# Substitutions in an antibody Fv against a bAvd-like domain-containing protein

The target, a bAvd-like domain-containing protein from Eubacteriales: MQQEKFKVIGYIRNLINNVDKNLENFPKKDIEIKNRIRNSSYDLLELAYEANTTEDDGIKISIINKCIAKAKIIDFLVNLSYEKQIINNKRYIKFGESIDEIIKYLVGWKKSIKNQ

The starting Fv: VH: QVQLVQSGAEVKKPGSSVKVSCKASGGIFSYFTISWVRQAPGQGLEWMGWIKPSDGTTNYAQKFQGRVIITADESSNTAYMELNSLKSEDTAVYYCAKRIAIRKTSDGSTISVALGIWGQGTMVTVSS VL: DIVLTQTPLSLPVSLGDQASISCRSSQSPVDDDGFILRHWYLQKPGQSPKLLIYKVSNRFSGVPDRFSGSGSGTDFTLKISRVEAEDLGVYFCSQLYDDSISTFGAGTKLELK

Folding the sequences together gives this model.
Amino acid sequence: MQQEKFKVIGYIRNLINNVDKNLENFPKKDIEIKNRIRNSSYDLLELAYEANTTEDDGIKISIINKCIAKAKIIDFLVNLSYEKQIINNKRYIKFGESIDEIIKYLVGWKKSIKNQ
Amino acid sequence: QVQLVQSGAEVKKPGSSVKVSCKASGGIFSYFTISWVRQAPGQGLEWMGWIKPSDGTTNYAQKFQGRVIITADESSNTAYMELNSLKSEDTAVYYCAKRIAIRKTSDGSTISVALGIWGQGTMVTVSS
Amino acid sequence: DIVLTQTPLSLPVSLGDQASISCRSSQSPVDDDGFILRHWYLQKPGQSPKLLIYKVSNRFSGVPDRFSGSGSGTDFTLKISRVEAEDLGVYFCSQLYDDSISTFGAGTKLELK
């Protein structure tokens, strides 16, 4: 289904934009967490484009699994940032919801390929 | 799991001060946000303020600004609320409460925060 | 200064009745970027408050499905489809803000007729 891949790429691009705008003011000692969130969000988009341009279904599914793993690392780092009180309630909830949506559509994309 | 245990009941005279303790077990105390909430007899809940134990940052309700001092001791995992210049209307049960994160795991997308862990309460009675 | 107004303040019921409790915020959100979480707590006699419903409509862990929440804008409502004895106590609506300031309604005492 093209709908899942269009939505997931859009959600990932929105995540990157929100990371750029809304993950600010990290303490110097914790700056690596911010850098890893940002870089992992770039990697996630790159992997999603790679999956979209791959024709072999087995390889495509393997790349989508890497997308899911990358989204889970971003989720962990956001949770760590909240536990350390670096990000506020709004940021925690909005990023968490964004990441959960991305994973939902990645799983849906993978399932649509397997059902072919 | 995280538990909050408060100090025992106190009887105080008007004009004095009270300091209530809230000892945490479980979790990483430095990462907590601990709120203090009071309840006068037969009345509702009234938020007083919170503390971040990691750096001692506080936020006080305007009503209590200047009378309340909230502190934390990381070495004992204990938060304290001190209320000065006590009046009879300060007679209440005083609660500490921890902010929690909530993720809805069954359906996946609902994320929230709330005051989800509460101490047992400390009765403070102010009488002449 | 945002005030939460609960109605009714006292709600006498018979067991098995449906119960409905309303909460209204005194002010609309200051702007569209405002962040406000709306919760319900139950305080049973002699106990601390316990989280019941979070984010308007979501039941907290262990809360029976006879409890439901709804609402939009400044108004939100708690309903109990069939009141049981263990449901008796005082219900508080609450708002939790981005900076973790909390506000509470005055409470609604659910009690037997």
């Amino acid at each position: 289904m093209q709908q899942e891949k269009f939505k997931v790429i859009g959600y990932i691009r929105n995540l990157i934009n929100n990371v750029d705008k809304n993950l600010e003011n990290f303490p110097k000692k914790d700056i690596e967490i911010k850098n890893r969130i940002r870089n992992s969000s770039y990697d996630l988009l790159e992997l999603a484009y790679e999956a979209n341009t791959t024709e072999d279904d087995g390889i495509k599914i393997s790349i989508i699994n890497k997308c899911i793993a990358k989204a889970k690392i971003i989720d962990f780092l956001v949770n760590l940032s909240y536990e350390k009180q670096i990000i506020n309630n709004k940021r925690y909830i909005k990023f968490g919801e964004s990441i959960d949506e991305i994973i939902k559509y990645l799983v849906g994309w993978k399932k649509s390929i397997k059902n072919q | 799991q995280v538990q909050l245990v408060q100090s025992g009941a106190e009887v105080k005279k008007p004009g004095s001060s009270v300091k209530v303790s809230c000892k945490a077990s479980g979790g990483i105390f430095s990462y907590f946000t601990i709120s203090w909430v009071r309840q006068a007899p037969g009345q509702g809940l009234e938020w007083m303020g919170w503390i971040k134990p990691s750096d001692g940052t506080t936020n006080y309700a305007q009503k209590f600004q200047g009378r309340v001092i909230i502190t934390a001791d990381e070495s004992s995992n204990t938060a304290y609320m001190e209320l000065n210049s006590l009046k009879s209307e300060d007679t209440a049960v005083y609660y500490c409460a921890k902010r929690i994160a909530i993720r809805k795991t069954s359906d996946g997308s609902t994320i929230s925060v709330a005051l989800g862990i509460w101490g047992q309460g400390t009765m403070v009675t102010v009488s002449s | 200064d945002i005030v939460l107004t609960q109605t009714p303040l006292s709600l006498p019921v018979s067991l098995g009745d449906q119960a409905s409790i309303s909460c209204r915020s005194s002010q609309s959100p200051v702007d569209d970027d405002g962040f406000i979480l709306r919760h319900w707590y139950l305080q049973k006699p002699g106990q601390s408050p316990k989280l019941l419903i979070y984010k308007v409509s979501n039941r907290f862990s262990g809360v029976p499905d006879r409890f439901s929440g709804s609402g939009s804008g400044t108004d939100f409502t708690l309903k109990i489809s069939r009141v049981e004895a263990e449901d008796l106590g005082v219900y508080f609506c609450s708002q939790l803000y981005d900076d973790s300031i909390s506000t509470f309604g005055a409470g609604t005492k659910l009690e037997l007729k």

Every structure and outcome here was predicted by computation, and none was measured. Binder residues carry H: (heavy chain) or L: (light chain), numbered sequentially along each chain; unprefixed residues are the target's.

The site was largely helical. CDR-H3 lay against Tyr82, Tyr92 and Ile93 and reached the acidic Asp75 and Asp100, while CDR-H1 and CDR-H2 met Gln85 in a loop. The light chain contacted Asn89, Lys90, Ile93 and Glu97. Each round was built on, and compared with, the best design so far, called the working design.

## Round 1: H:Ala101Arg/L:Asp98Glu

What H:Ala101Arg/L:Asp98Glu did to predicted binding was strengthen it. H:Ala101 had touched only Tyr92; the longer, positive arginine added packing on Tyr82, a hydrogen bond to Asn79 and a salt bridge with Glu83. L:Glu98 held Asn89 through its backbone but lost Lys90. The arginine's reach plausibly helped, and both substitutions were kept.

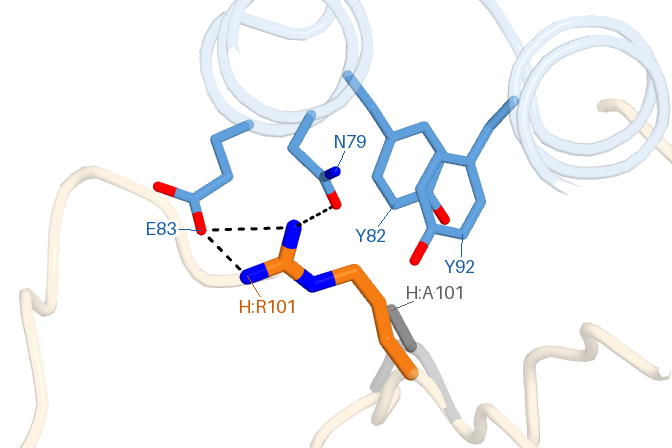
H:Ala101Arg near Asn79, Tyr82, Glu83 and Tyr92, with the old side chain gray, the new one orange and target residues blue. Here and below, any dashes link polar atoms that lie close in one sampled model; only those that persist from model to model count as bonds in the text.

## Round 2: H:Tyr31Phe/H:Ser109Pro/L:Gly34Asp/L:Tyr97Asp

Computed for H:Tyr31Phe/H:Ser109Pro/L:Gly34Asp/L:Tyr97Asp: tighter binding. In CDR-H3, H:Ser109 had touched Glu97 and hydrogen-bonded to Asp100; proline instead rested against Asp100 and Glu101, perhaps stiffening the loop. Contacts at the other three positions were unchanged. All four were carried forward.

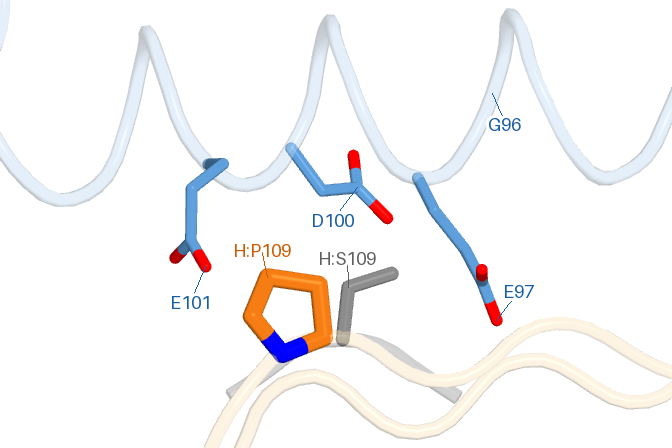
H:Ser109Pro beside Gly96, Glu97, Asp100 and Glu101.

## Round 3: H:Arg99Phe/H:Leu115Trp

Introducing H:Arg99Phe/H:Leu115Trp into CDR-H3 raised the predicted affinity. Phenylalanine only grazed Tyr82 and Asn89, to which arginine had hydrogen-bonded, and neither residue at H:115 steadily touched the target. Elsewhere, H:Asp55 gained a hydrogen bond to Gln85 and H:Phe31 left Glu83. These contacts did not readily explain the gain. Both substitutions joined the working design.

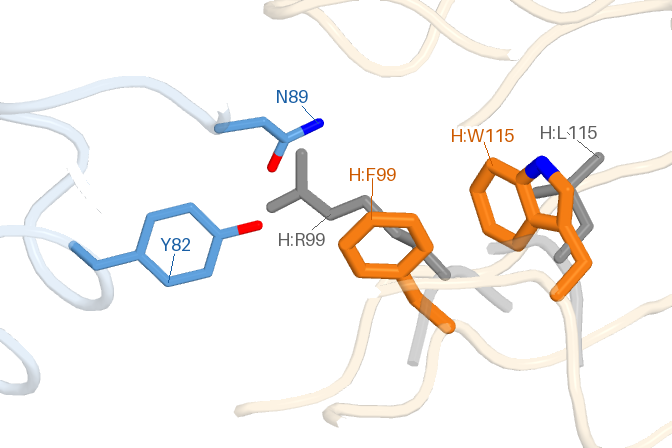
H:Arg99Phe/H:Leu115Trp with Tyr82 and Asn89.

## Round 4: H:Lys52Ile/H:Arg101Tyr/H:Ile111Leu/L:Asp34Leu

According to the prediction, the H:Lys52Ile/H:Arg101Tyr/H:Ile111Leu/L:Asp34Leu variant bound worse than the working design. H:Tyr101 retained packing on Tyr82 and Tyr92 but lost the Glu83 salt bridge, which may have outweighed the broader contacts of H:Leu111. H:Ile52 still met Gln85, and L:Leu34 lost a faint touch on Lys90. The set was dropped.

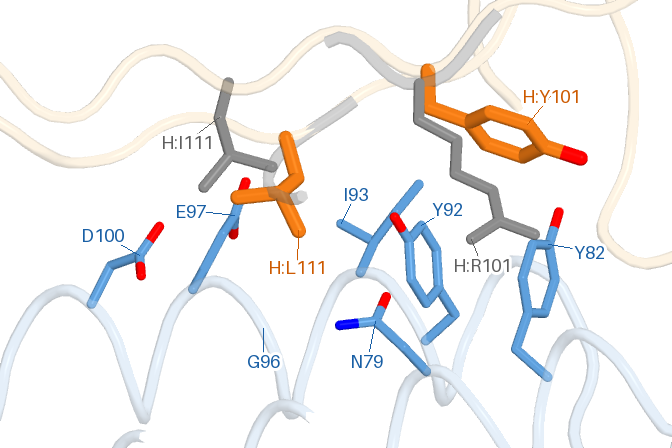
H:Arg101Tyr/H:Ile111Leu among Tyr82, Tyr92, Ile93 and Glu97.

## Round 5: H:Pro109Tyr/L:Ser100His

The computed call for H:Pro109Tyr/L:Ser100His: binding was sharply down. H:Pro109 had nestled against Gly96, Ile99 and Asp100, whereas tyrosine touched only Asp100, suggesting a poor fit for its large ring. L:His100 preserved serine's hydrogen bond to Asn89, but H:Asp55 lost its bond to Gln85. Neither substitution was kept.

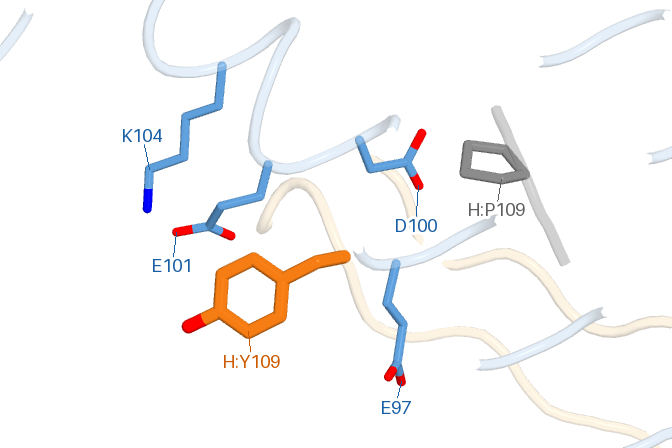
H:Pro109Tyr near Glu97, Asp100, Glu101 and Lys104, with the old binder laid onto the new pose.

## Round 6: L:Phe35Arg/L:Leu37Arg

What L:Phe35Arg/L:Leu37Arg did to modelled binding was weaken it. Both original CDR-L1 residues had covered the hydrophobic Ile93, with phenylalanine also meeting Asn89 and Lys90. The arginines, probably ill suited to a nonpolar patch beside a lysine, made almost no contact. Gains elsewhere, including a salt bridge from L:Asp31 to Lys90, apparently fell short, and the pair was discarded.

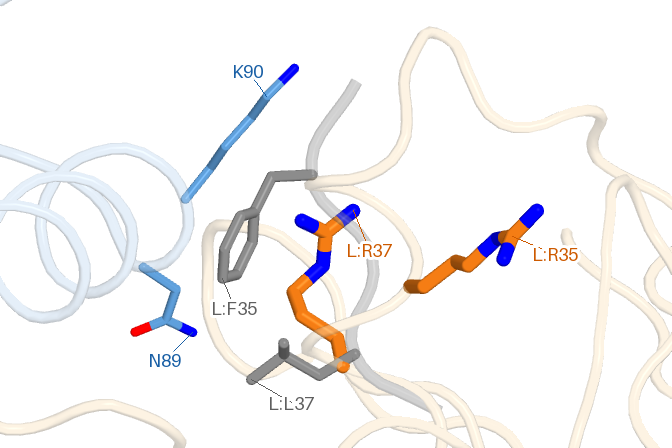
L:Phe35Arg/L:Leu37Arg near Asn89 and Lys90, with the old binder overlaid on the new pose.

## Round 7: H:Ser54Val/L:Phe35Tyr/L:Glu98Asp/L:Ser100Gly

Computed for H:Ser54Val/L:Phe35Tyr/L:Glu98Asp/L:Ser100Gly: weaker binding. L:Tyr35 hydrogen-bonded to Glu97 but left Asn89 and Ile93. L:Asp98 lost Asn88 and one bond to Asn89, L:Gly100 lacked serine's bond to that residue, and H:Val54 made no steady contact. A looser hold on Asn89 was a plausible cause. The working design stood.

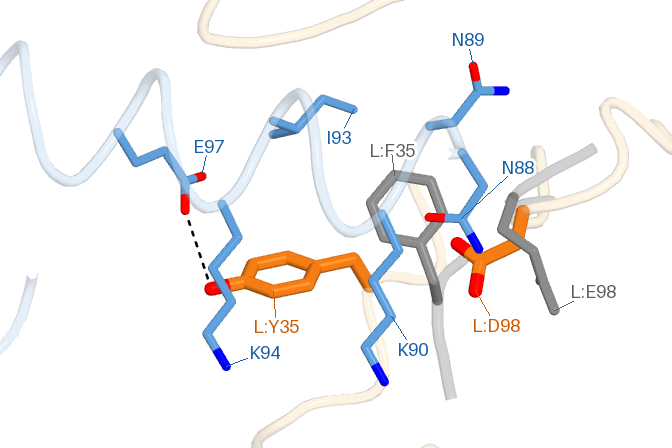
L:Phe35Tyr/L:Glu98Asp among Asn88, Asn89, Lys90, Ile93 and Glu97.

## Round 8: H:Asp55His/H:Gly108Glu

Introducing H:Asp55His/H:Gly108Glu kept the predicted affinity about the same. In CDR-H2, histidine took over aspartate's hydrogen bond to Gln85 and added packing there. H:Glu108 gave up only glycine's marginal contact with Asp75, so little seemed lost. The pair was not adopted.

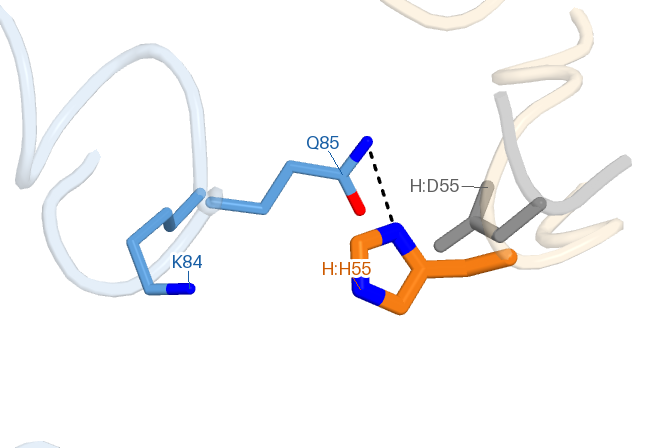
H:Asp55His beside Lys84 and Gln85.

## Round 9: H:Arg101Asn/H:Val113Ala/L:Asp33Ala/L:Phe35Ile

According to the prediction, the H:Arg101Asn/H:Val113Ala/L:Asp33Ala/L:Phe35Ile variant bound far worse than the working design. Every side chain shrank. Salt bridges from H:Arg101 to Glu83 and from L:Asp33 to Lys90 vanished, as did the packing of H:Val113 and L:Phe35 on Ile93. No single loss could be blamed, and all four were dropped.

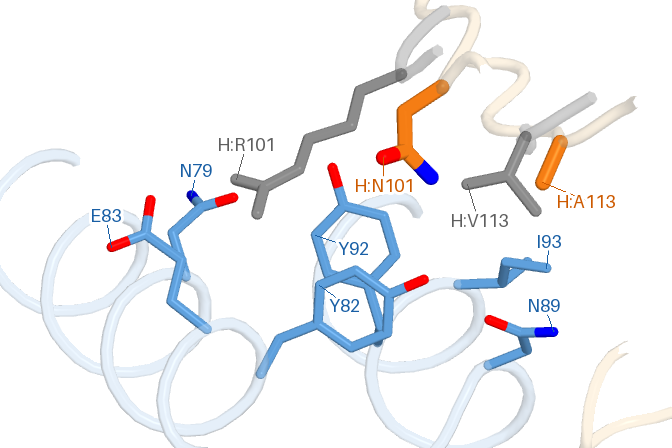
H:Arg101Asn/H:Val113Ala with Tyr82, Glu83, Tyr92 and Ile93.

## Round 10: H:Ile111Leu/H:Ser112Met/L:Asp33Thr/L:Phe35Ala

The call for H:Ile111Leu/H:Ser112Met/L:Asp33Thr/L:Phe35Ala: predicted binding was down. H:Leu111 added contact with Asp100, and H:Met112 settled against Ile93. However, neutral L:Thr33 lost the Lys90 salt bridge and small L:Ala35 no longer reached Asn89 or Ile93, losses that probably dominated. Nothing was carried forward.

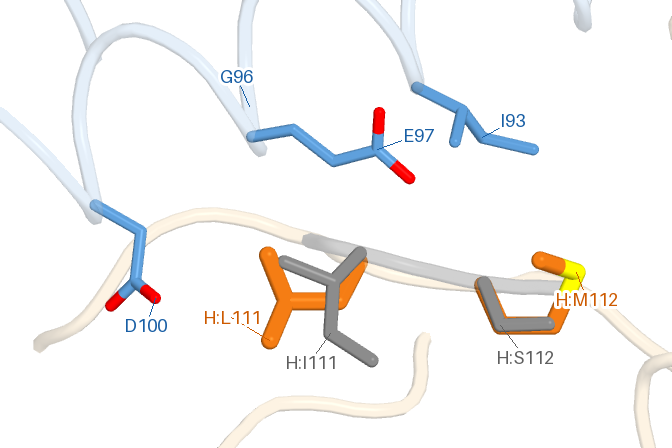
H:Ile111Leu/H:Ser112Met beside Ile93, Gly96, Glu97 and Asp100.

## Round 11: H:Arg103Tyr/H:Ile111Leu/L:Asp33Glu/L:Glu98Leu

What H:Arg103Tyr/H:Ile111Leu/L:Asp33Glu/L:Glu98Leu did to predicted binding was weaken it greatly. H:Tyr103 lost a slight contact with Asn79, and H:Leu111 left Glu97. L:Glu33 kept the Lys90 salt bridge without the backbone hydrogen bond, while L:Leu98 retained glutamate's contacts. These modest changes did not explain so large a drop. The set was rejected.

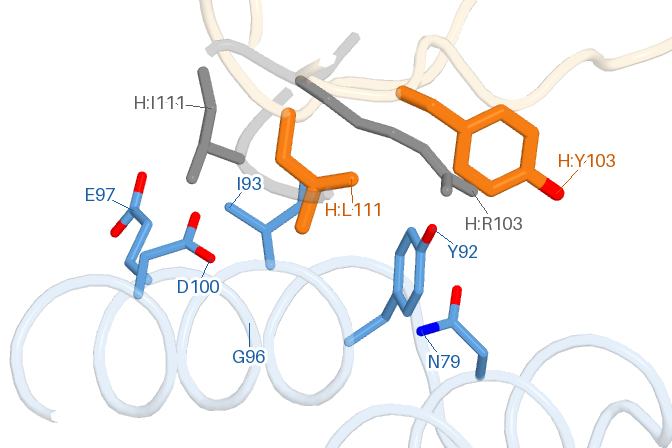
H:Arg103Tyr/H:Ile111Leu with Asn79, Ile93, Gly96 and Glu97.

## Round 12: H:Pro109His/L:Ser100Met

Computed for H:Pro109His/L:Ser100Met: much weaker binding. Like tyrosine earlier, histidine lost proline's contacts with Gly96 and Ile99. Methionine did not replace serine's hydrogen bond to Asn89. The Glu83 salt bridge and Gln85 hydrogen bond also disappeared, suggesting a wider disturbance. The pair was set aside.

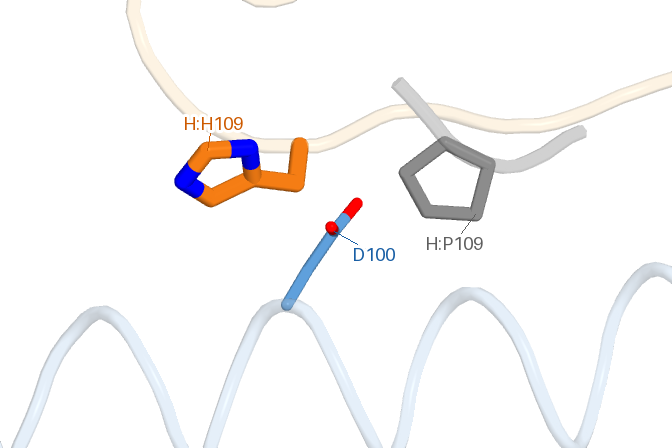
H:Pro109His beside Asp100, with the old binder superimposed on the new pose.

## Round 13: H:Val113His/L:Ser100Asp

Introducing H:Val113His/L:Ser100Asp greatly lowered the computed affinity. Histidine traded valine's contact with Ile93 for Tyr82, Asn89 and Tyr92, aspartate hydrogen-bonded to Tyr82 as well as Asn89, and H:Arg101 left Tyr82. Burying polar groups strips away their water, which may have cost more than the new contacts returned. Neither substitution was retained.

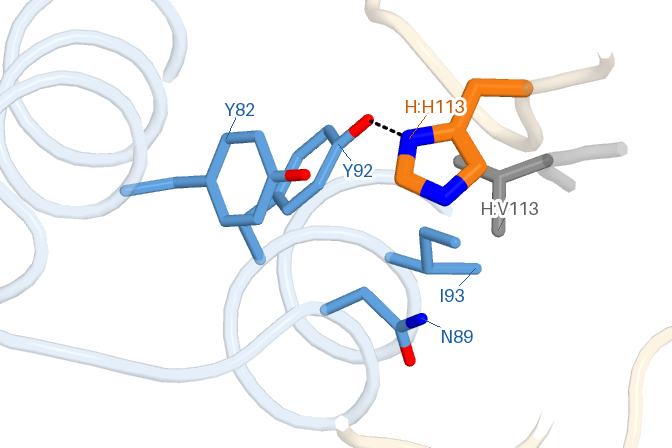
H:Val113His among Tyr82, Asn89, Tyr92 and Ile93.

## Round 14: H:Ser54Val/H:Phe99Leu

According to the prediction, the H:Ser54Val/H:Phe99Leu variant bound about as well as the working design. Leucine brushed Tyr82 and Asn89 just as phenylalanine had, suggesting that the ring was dispensable. Valine sat more fully against Gln85 than serine had. The working design was unchanged.

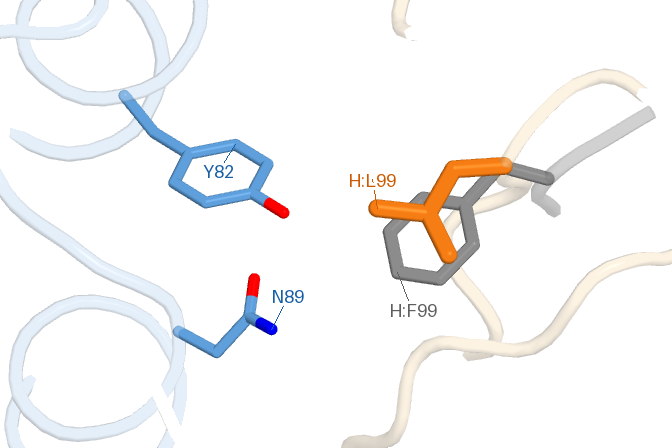
H:Phe99Leu near Tyr82 and Asn89.

## Round 15: H:Thr57Ile/L:Asp97Val

The computed call for H:Thr57Ile/L:Asp97Val: binding was roughly flat. H:Ile57 and H:Lys52 lost touch with Gln85, and the CDR-L3 backbone hydrogen bonds linking L:97 and L:98 to Asn89 disappeared. The contacts did not explain why this cost so little. The pair was not kept.

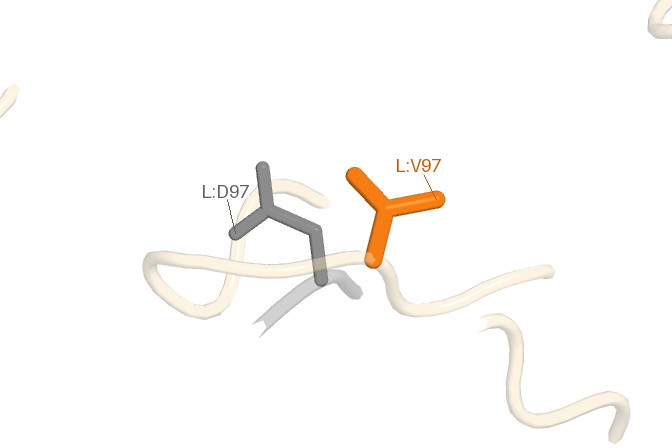
L:Asp97Val, with no target residue close enough to be drawn.

## Round 16: H:Arg101Ala/L:Asp97Ile

What H:Arg101Ala/L:Asp97Ile did to predicted binding was weaken it. Alanine reached only Tyr92, giving up Tyr82 and Glu83, and H:Asp55 lost Gln85. The same Asn89 bonds disappeared as in the roughly neutral previous round, pointing to the missing arginine as the likelier cause. Both substitutions were dropped.

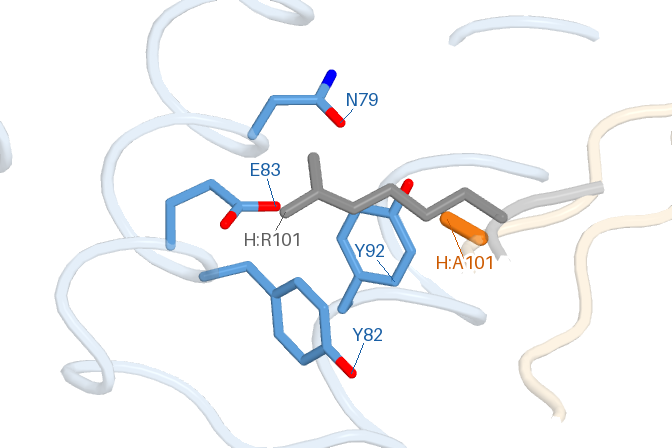
H:Arg101Ala with Asn79, Tyr82, Glu83 and Tyr92.

## The resulting design

The best design overall was the working design from round 3: VH: QVQLVQSGAEVKKPGSSVKVSCKASGGIFSFFTISWVRQAPGQGLEWMGWIKPSDGTTNYAQKFQGRVIITADESSNTAYMELNSLKSEDTAVYYCAKFIRIRKTSDGPTISVAWGIWGQGTMVTVSS VL: DIVLTQTPLSLPVSLGDQASISCRSSQSPVDDDDFILRHWYLQKPGQSPKLLIYKVSNRFSGVPDRFSGSGSGTDFTLKISRVEAEDLGVYFCSQLDEDSISTFGAGTKLELK

It carried H:Tyr31Phe/H:Arg99Phe/H:Ala101Arg/H:Ser109Pro/H:Leu115Trp and L:Gly34Asp/L:Tyr97Asp/L:Asp98Glu. It was predicted to bind far better than the starting Fv, with a confidently modelled interface.

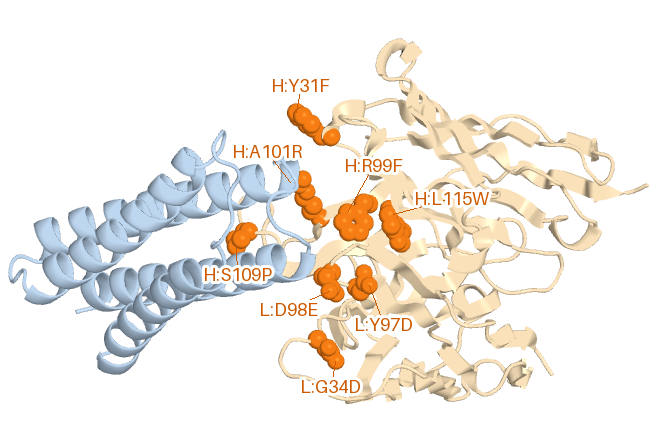
The whole final complex, with the target pale blue, the binder pale orange and side chains that differ from the start as orange spheres.

## What this target wants from a binder

Because substitutions always came in groups, preferences at single positions remained inferences. The predictions favored complementary charges: a long, positive H:Arg101 reaching past Tyr82 and Tyr92 to Glu83, and an acidic L:Asp33 facing Lys90. Salt bridges from H:Lys104 to Asp100, H:Asp107 to Lys72 and L:Lys55 to Glu97 were present but untested.

They also favored compact H:Pro109 against Gly96 and Ile99, hydrophobic H:Val113, L:Phe35 and L:Leu37 around Ile93, and small, polar L:Ser100 bonded to Asn89. Some changes near Gln85, at H:54, H:55 and H:57, were tolerated.

The predictions argued against removing the salt bridges to Glu83 and Lys90, placing bulky rings at H:109, replacing L:Ser100, and making the side chains around Ile93 smaller or more polar, even when new contacts appeared in exchange.